The target was a transglycosylase SLT domain-containing protein from Alphaproteobacteria, possibly a single domain of it: MLLGYAGSERGTLDGLIAHYATQYDVPEHLVRRVIVRESNYNPAARNGPYYGLMQISHATARGMGYRGEPAGLLDAETNLRYAVRYLAGAYMTAGHNDDRAVQFYARGYYYDAKRLGLLEKSGLR

The starting binder was a nanobody: QVQLQESGGGSVQAGGSLKLSCAASGRTFSDLYMGWFRQAPGQDREFVATIEPGGGTDYADSVKGRFTISRDNAKNTGYLQMNSLKPEDTAVYYCAASEDRKLFGDDTVSYWGQGTQVTVSS

Backbone model:
């Protein structure tokens, strides 16, 4: 049962994942793979500087356009909105290779994107 | 805040080995992601290896199986053991550290050493 559903498919976690995967042109299975690896679907996860479903830092989220407080990244939709954008940059920089995209998401890809001329497209600059 | 100083660079024949050290001073090193980047003449810096506070490691494909990153948190020092060196490994090697794994290597949020030269002759 979808408790607290806001009257659209976006009101469920599955719907939010599908929405942001589509918005940023990222395979939905890749988003789910990162969620499993990072938090095992726990939106309240905290590890050092990392928050929520996809374990994004406030600094990275700000680079993706987030302007709220760090704790706001524990909200599932907020986390997906910014972290899927970061994953899209990783996916693009990885040449659309899933394994490499997961690696880039985990370790960072700034110089890889710079070397490929992708800093602006990935939102890194 | 944190100052990083590399050492252990030098010249070696292809197939040889070198061990780089990165001594940190200032605040504690133990909570930081640390790693190594390298820069050949005329190219941008490229990722080599990283090690998490808890010991998890990651490597660039070009160095897997040949390089080993490690850290000694009690000595505030990281290491890069480089075996089976090739001429294409010639570069200035930079130690780097960051609080955020996902921004590791971003110039604005990472701490950087001044670099140590590694030259591998054929």
């Amino acid at each position: 049962m979808l408790l607290g559903y806001a009257g659209s498919e976006r009101g469920t976690l599955d719907g939010l994942i599908a929405h942001y995967a589509t918005q940023y042109d990222v395979p939905e299975h890749l988003v789910r793979r990162v969620i499993v690896r990072e938090s095992n679907y726990n939106p309240a996860a905290r590890n050092g500087p990392y928050y929520g479903l996809m374990q994004i830092s406030h600094a990275t989220a700000r680079g993706m356009g987030y302007r709220g407080e760090p704790a706001g990244l524990l909200d599932a939709e907020t986390n997906l909105r910014y972290a899927v954008r970061y994953l899209a940059g990783a996916y693009m920089t990885a040449g659309h290779n899933d394994d490499r995209a997961v690696q880039f998401y985990a370790r960072g890809y700034y110089y890889d994107a710079k070397r490929l001329g992708l800093l602006e497209k990935s939102g890194l600059r | 805040q944190v100052q990083l100083q590399e050492s252990g660079g030098g010249s070696v024949q292809a197939g040889g080995s070198l061990k780089l050290s990165c001594a940190a001073s200032g605040r504690t090193f133990s909570d930081l992601y640390m790693g190594w980047f390298r820069q050949a003449p005329g190219q941008d810096r490229e990722f080599v290896a990283t090690i998490e506070p808890g010991g998890g490691t990651d490597y660039a494909d070009s160095v897997k199986g040949r390089f080993t990153i490690s850290r000694d948190n009690a000595k505030n020092t990281g290491y890069l053991q480089m075996n089976s060196l090739k001429p294409e490994d010639t570069a200035v090697y930079y130690c780097a550290a960051s609080e955020d794994r996902k921004l590791f290597g971003d110039d604005t949020v990472s701490y950087w050493g001044q670099g140590t030269q590694v030259t591998v002759s054929s």

The site on the target combined helical residues, including E38, T60, Y86, Y105 and Y111, with loop residues such as Y50, Q55 and S57. The nanobody's CDR3 lay against it, flanked by CDR1, CDR2 and part of the framework. Numbering runs sequentially along each chain, not by an antibody scheme. All structures and outcomes here were predicted by a model, and none was measured. Each mutant was built from and compared with the baseline, the best design up to that point.

The first mutant, K102V, L103I, F104A and G105S in CDR3, was far less likely to bind, by the model. K102 had hydrogen-bonded to the target's Q55 backbone and rested against its Y86 and Y105, while L103 covered target A59 and T60. Valine lacks lysine's reach and amine, but the mutant could not be placed reliably, and no single substitution could be blamed.

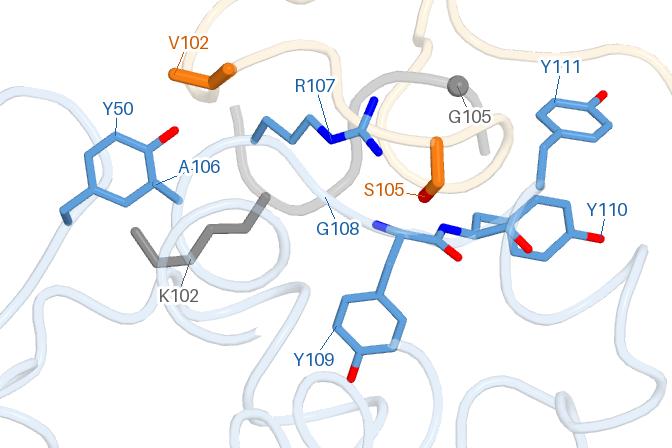
K102V and G105S laid onto the baseline pose near target Y50 and A106 to Y111, with old side chains gray, new ones orange and target residues blue. Only one of the repeated predictions is pictured each time, with dashes for its possible hydrogen bonds; the discussion ignores those that don't recur across predictions.

R101V, K102Y and T108Q were predicted to weaken binding greatly. The binder's R101 had formed a salt bridge with target E38 and a hydrogen bond to the target's A106 backbone, and a valine side chain can make neither. That was a plausible cause, though the neighboring K102 and peripheral T108 changed too.

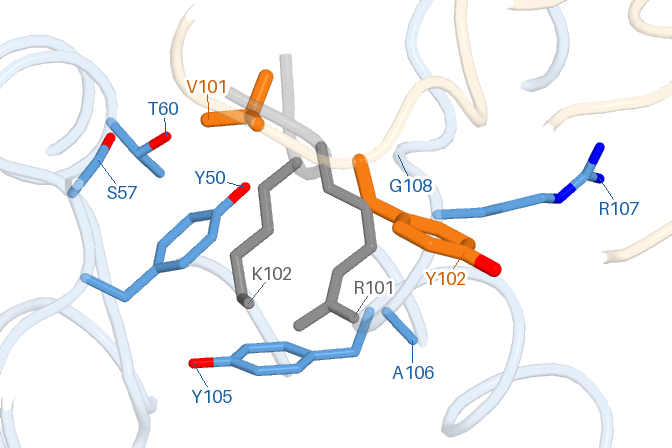
K102Y and R101V on the baseline pose, near target Y50, T60 and Y105.

The calculation strongly disfavored Y33T, Y59A, R101S and D106E. This set again removed the binder's arginine from target E38, and also took away the CDR1 ring that leaned on target Y50. Binder Y59 had only grazed the target, and E106 kept the charge that had paired with target R125.

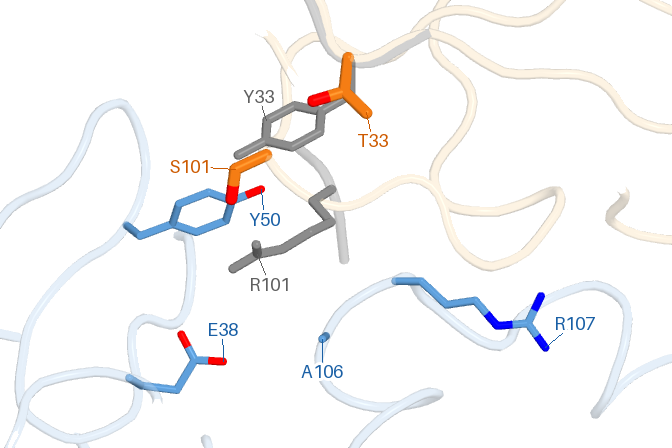
R101S and Y33T on the baseline pose, near target E38 and Y50.

D100S alone was predicted to diminish binding sharply. This CDR3 aspartate had hydrogen-bonded to the target's Y50, S57 and T60. A carboxylate can accept bonds from several hydroxyls at once, and the shorter, neutral serine probably could not hold that cluster together.

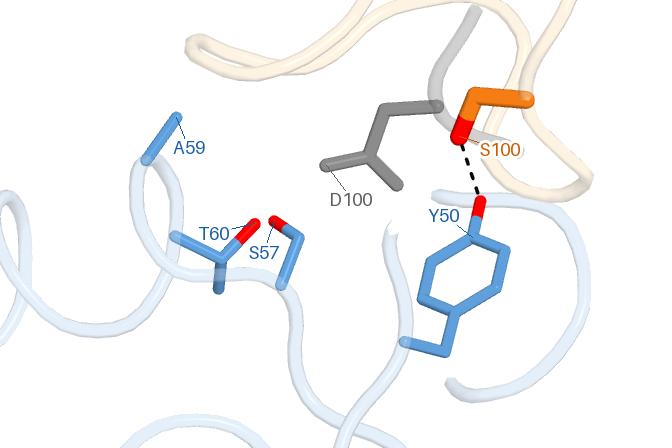
D100S beside target Y50, S57, A59 and T60.

With R101Q, the nanobody became far less likely to bind, by the model, and had no dependable pose. Glutamine can still donate hydrogen bonds, but it is shorter and uncharged. This suggested that polarity was not enough, and that target E38 called for a long, positive partner.

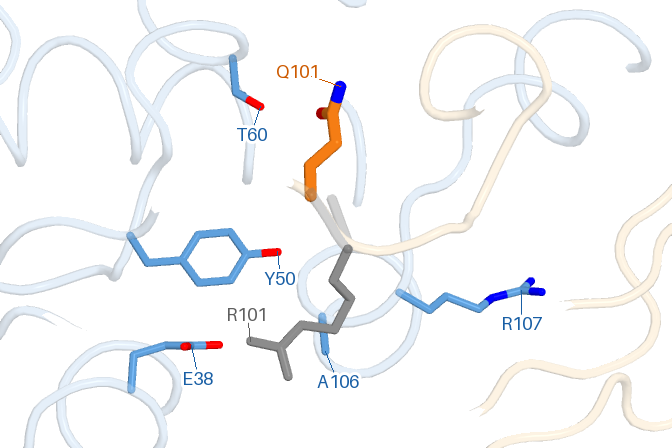
R101Q on the baseline pose, near target E38, Y50 and A106.

Y33W, K102Y and G105D were predicted to strengthen binding. The binder's Y102 kept the bond to the target's Q55 backbone and the contacts with target Y86 and Y105, and its broad ring also reached target Y50, I56 and T60. W33 hydrogen-bonded to target Y50, and D105 settled against target Y110, which glycine had only brushed. Binder R101 gained a bond to the Q55 backbone, while D100 lost Y50 and L103 lost T60. The credit could not be divided, but K102Y evidently could be accommodated when R101 was intact. All three substitutions entered the baseline.

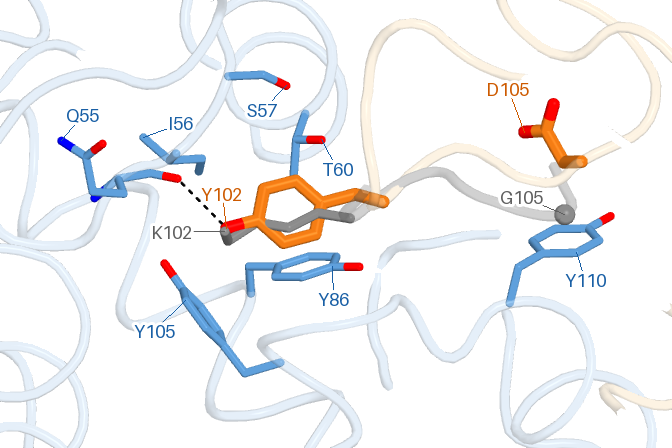
K102Y and G105D among target Q55, I56, Y86, Y105 and Y110.

T50S, D58L and E99D were heavily disfavored by the calculation. In this baseline, D58 in CDR2 formed a salt bridge with target R107, which leucine cannot do. The binder's T50 and E99 had made only glancing contact and changed conservatively, so D58L was the likeliest cause, though it was not isolated.

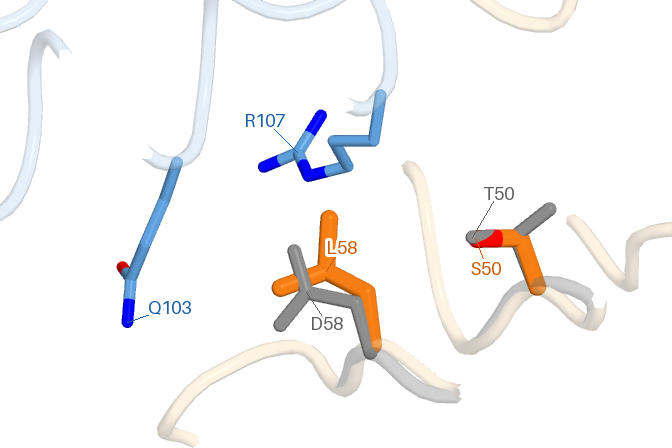
D58L and T50S on the baseline pose, near target Q103 and R107.

Combining W33V, Y102K, D105P and S110D was predicted to weaken binding severely. It undid or replaced all of the recent gains, removing the binder's ring near target Y50, the ring against target Y86 and the aspartate beside target Y110. Binder S110 had no lasting contact. With no reliable pose, these effects could not be separated.

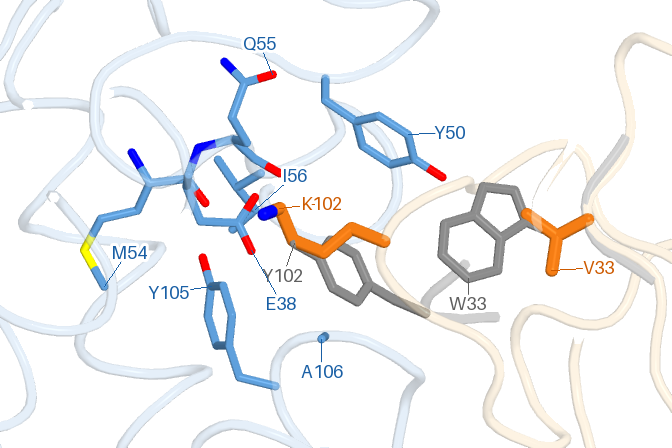
Y102K and W33V on the baseline pose, near target Y50, Q55 and Y105.

The mutant carrying D100N, L103I, F104Q and D106S was much less likely to bind, by the model. Binder D100 had been bonded to target S57 and T60, and binder D106 to target Y111. Asparagine keeps aspartate's shape but loses its charge, so the result fitted a need for a carboxylate at 100, without proving it.

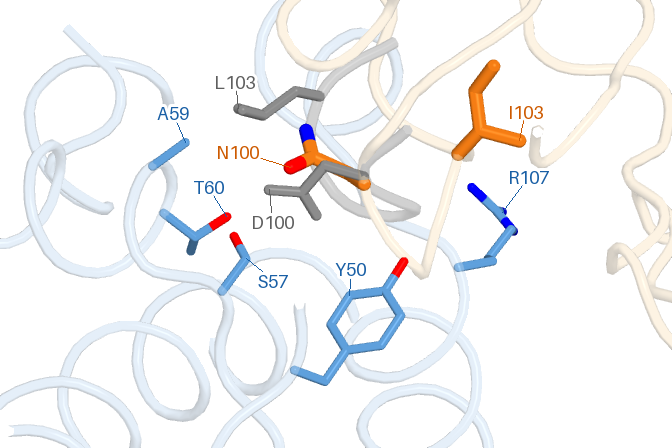
D100N and L103I on the baseline pose, near target S57, A59 and T60.

Y102R, L103K, D107E and T108G were predicted to boost binding. R102 gave up the tyrosine's contacts with target Y50, I56 and T60, but formed a salt bridge with target E38, bonded to the target's Q55 and Y105 backbones, and lay against its Y86, Y105 and G108. Arginine's flat, charged tip suits a pocket of rings and carbonyls. K103 touched target A59 as leucine had, and the binder's E107 and G108 made little or no contact. Binder D100 regained target Y50, while W33 lost its bond to Y50 and R101 its bond to Q55. The whole set was carried forward.

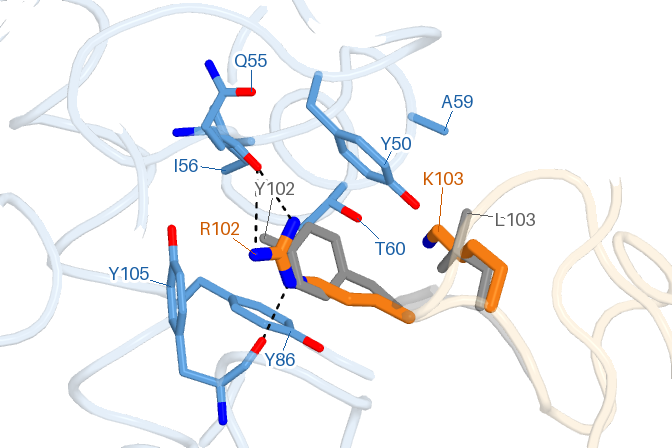
Y102R and L103K among target Q55, A59, Y86 and Y105.

The calculation disfavored D58L, R101Y and F104L by a wide margin. Binder D58 now hydrogen-bonded to target Q103, a role leucine cannot fill, and tyrosine could not replace R101's salt bridge to target E38. Having R102 near that glutamate did not rescue the combination.

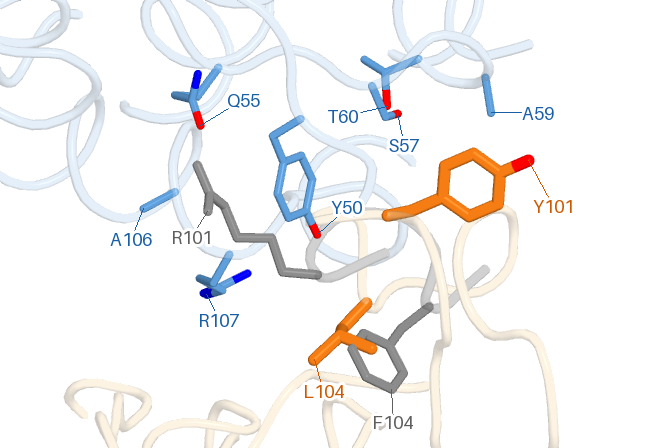
R101Y and F104L on the baseline pose, near target Y50, A106 and R107.

By itself, D105P was predicted to diminish binding drastically. The aspartate had rested against target Y110. Proline removes the charge and the backbone NH and restricts the chain, so it may have distorted CDR3.

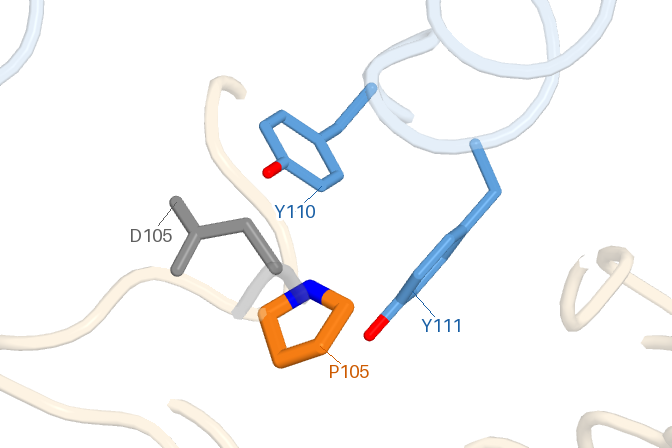
D105P on the baseline pose, beside target Y110 and Y111.

D58R, D100S, R101N and R102P made the nanobody far less likely to bind, by the model. They reversed the charge facing target Q103, removed the carboxylate bonded to target Y50 and S57, and withdrew both arginines from target E38. D100S had already been damaging alone, so little could be learned about the others.

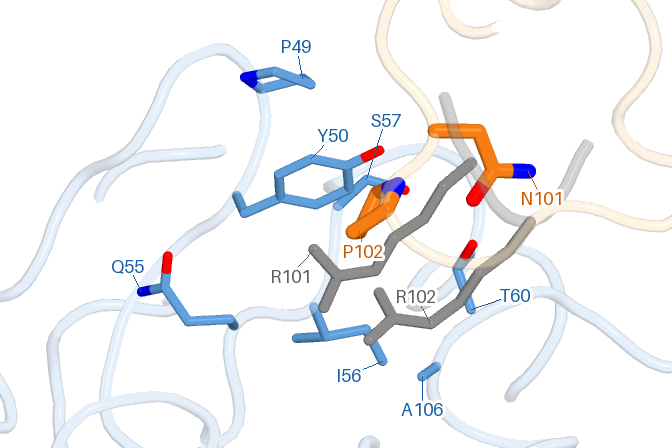
R102P and R101N on the baseline pose, near target Y50, Q55 and A106.

A large weakening of binding was predicted for D58L, R101F and K103Y. Greasier side chains replaced the binder's polar links to target Q103 and E38, and a bulky ring took lysine's place by target A59. Added hydrophobic surface apparently did not make up for the lost polar pairing.

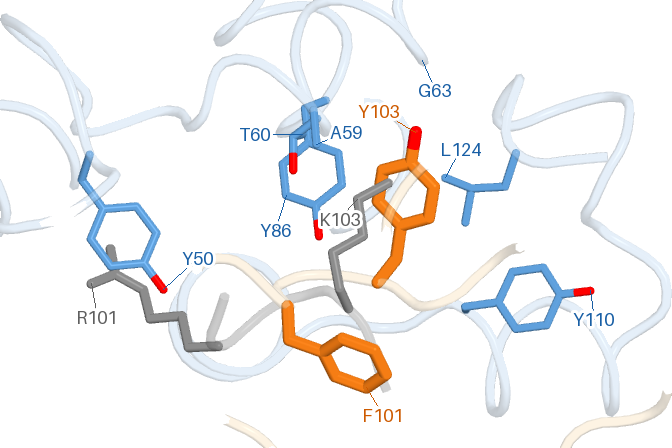
R101F and K103Y near target Y50, A59 and T60.

The single reversion D105G was strongly disfavored by the calculation. It removed the side chain lying against target Y110, yet the starting design had held a pose with glycine here. That modest contact did not explain so large a drop. The altered loop may have come to depend on aspartate for its shape.

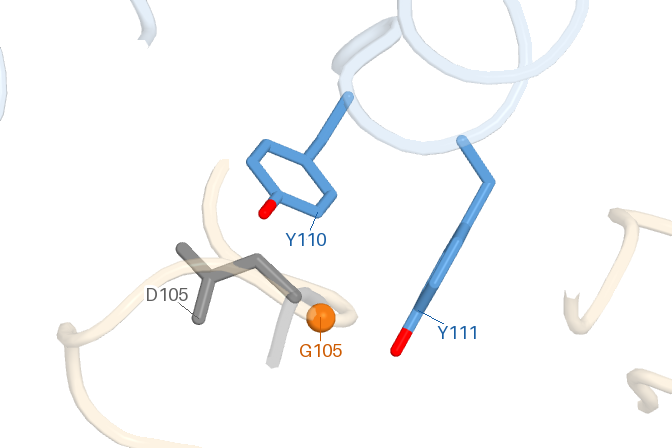
D105G beside target Y110 and Y111.

R102K was predicted to weaken binding. Lysine kept the bond to the target's Q55 backbone and the contacts with target Y86 and Y105, but lost the E38 salt bridge, the Y105 backbone bond and the G108 contact. Since the charge was unchanged, arginine's advantage probably lay in its reach and extra hydrogen-bond donors.

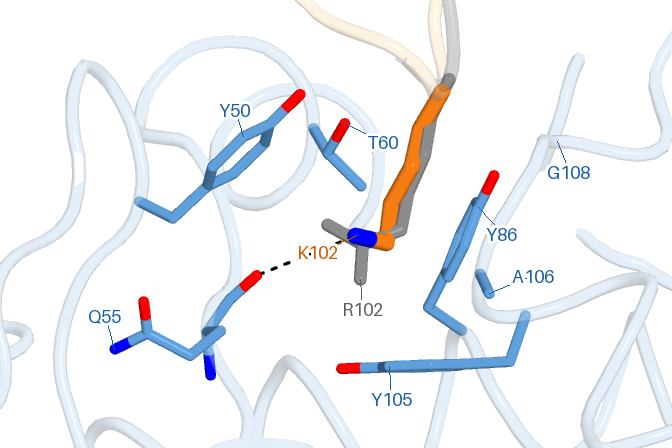
R102K among target Q55, Y86, Y105 and G108.

W33F, in CDR1, was predicted to strengthen binding. Tryptophan had by now been only skimming target Y50, whereas phenylalanine sat against it, and binder D58 gained contact with target R107. The smaller ring seemed to fit this space better, and it was kept.

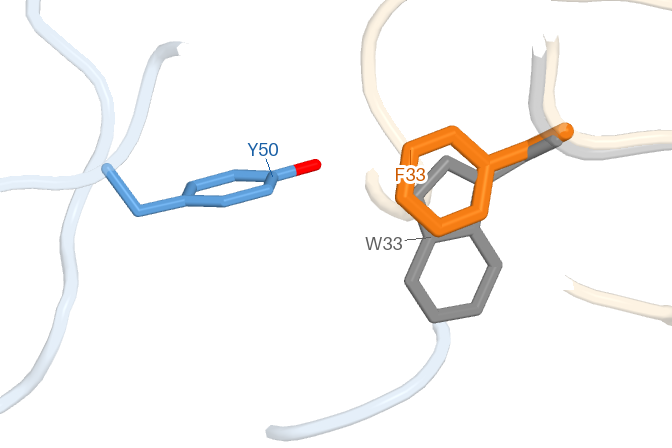
W33F beside target Y50.

That mutant was the best overall, with a confidently modelled interface, and was far more likely to bind than the start, by the model. It carried Y33F, K102R, L103K, G105D, D107E and T108G: QVQLQESGGGSVQAGGSLKLSCAASGRTFSDLFMGWFRQAPGQDREFVATIEPGGGTDYADSVKGRFTISRDNAKNTGYLQMNSLKPEDTAVYYCAASEDRRKFDDEGVSYWGQGTQVTVSS

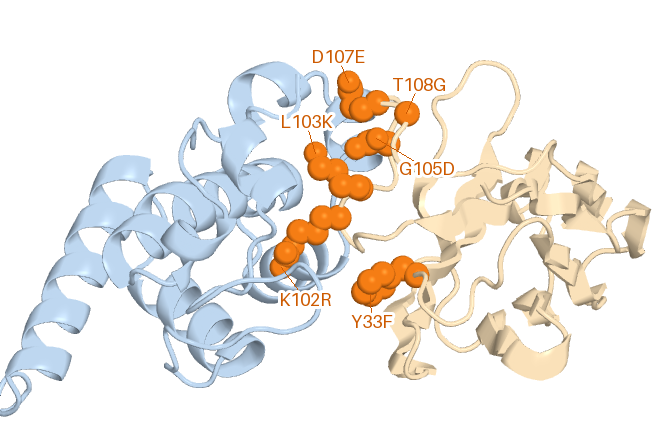
The final complex, with the target pale blue, the binder pale orange and side chains that differ from the start as orange spheres.

The predictions favored a binder anchored by three adjacent CDR3 residues: aspartate at 100 for the target's Y50 and S57 hydroxyls, arginine at 101 for target E38, and arginine at 102 for the target's Q55 and Y105 backbones and Y86 ring. R102's own salt bridge was absent from the final model, so its backbone bonds and packing looked the steadier features. Around this core, the model preferred phenylalanine over tryptophan at 33, against target Y50, and aspartate at 105, beside target Y110, while 103 accepted leucine or lysine.

Binder D58, facing target Q103 and R107, and binder D106, engaging target Y110, Y111 and K114, also looked worth keeping, though neither was changed alone. The framework contacts went untested: F37, R45 and W112 against target Y111, F47 against target R107, and D44 and E46 paired with target K114 and R115. The calculations argued most clearly against neutral replacements at 100 or 101, and against proline or glycine at 105 in the final loop.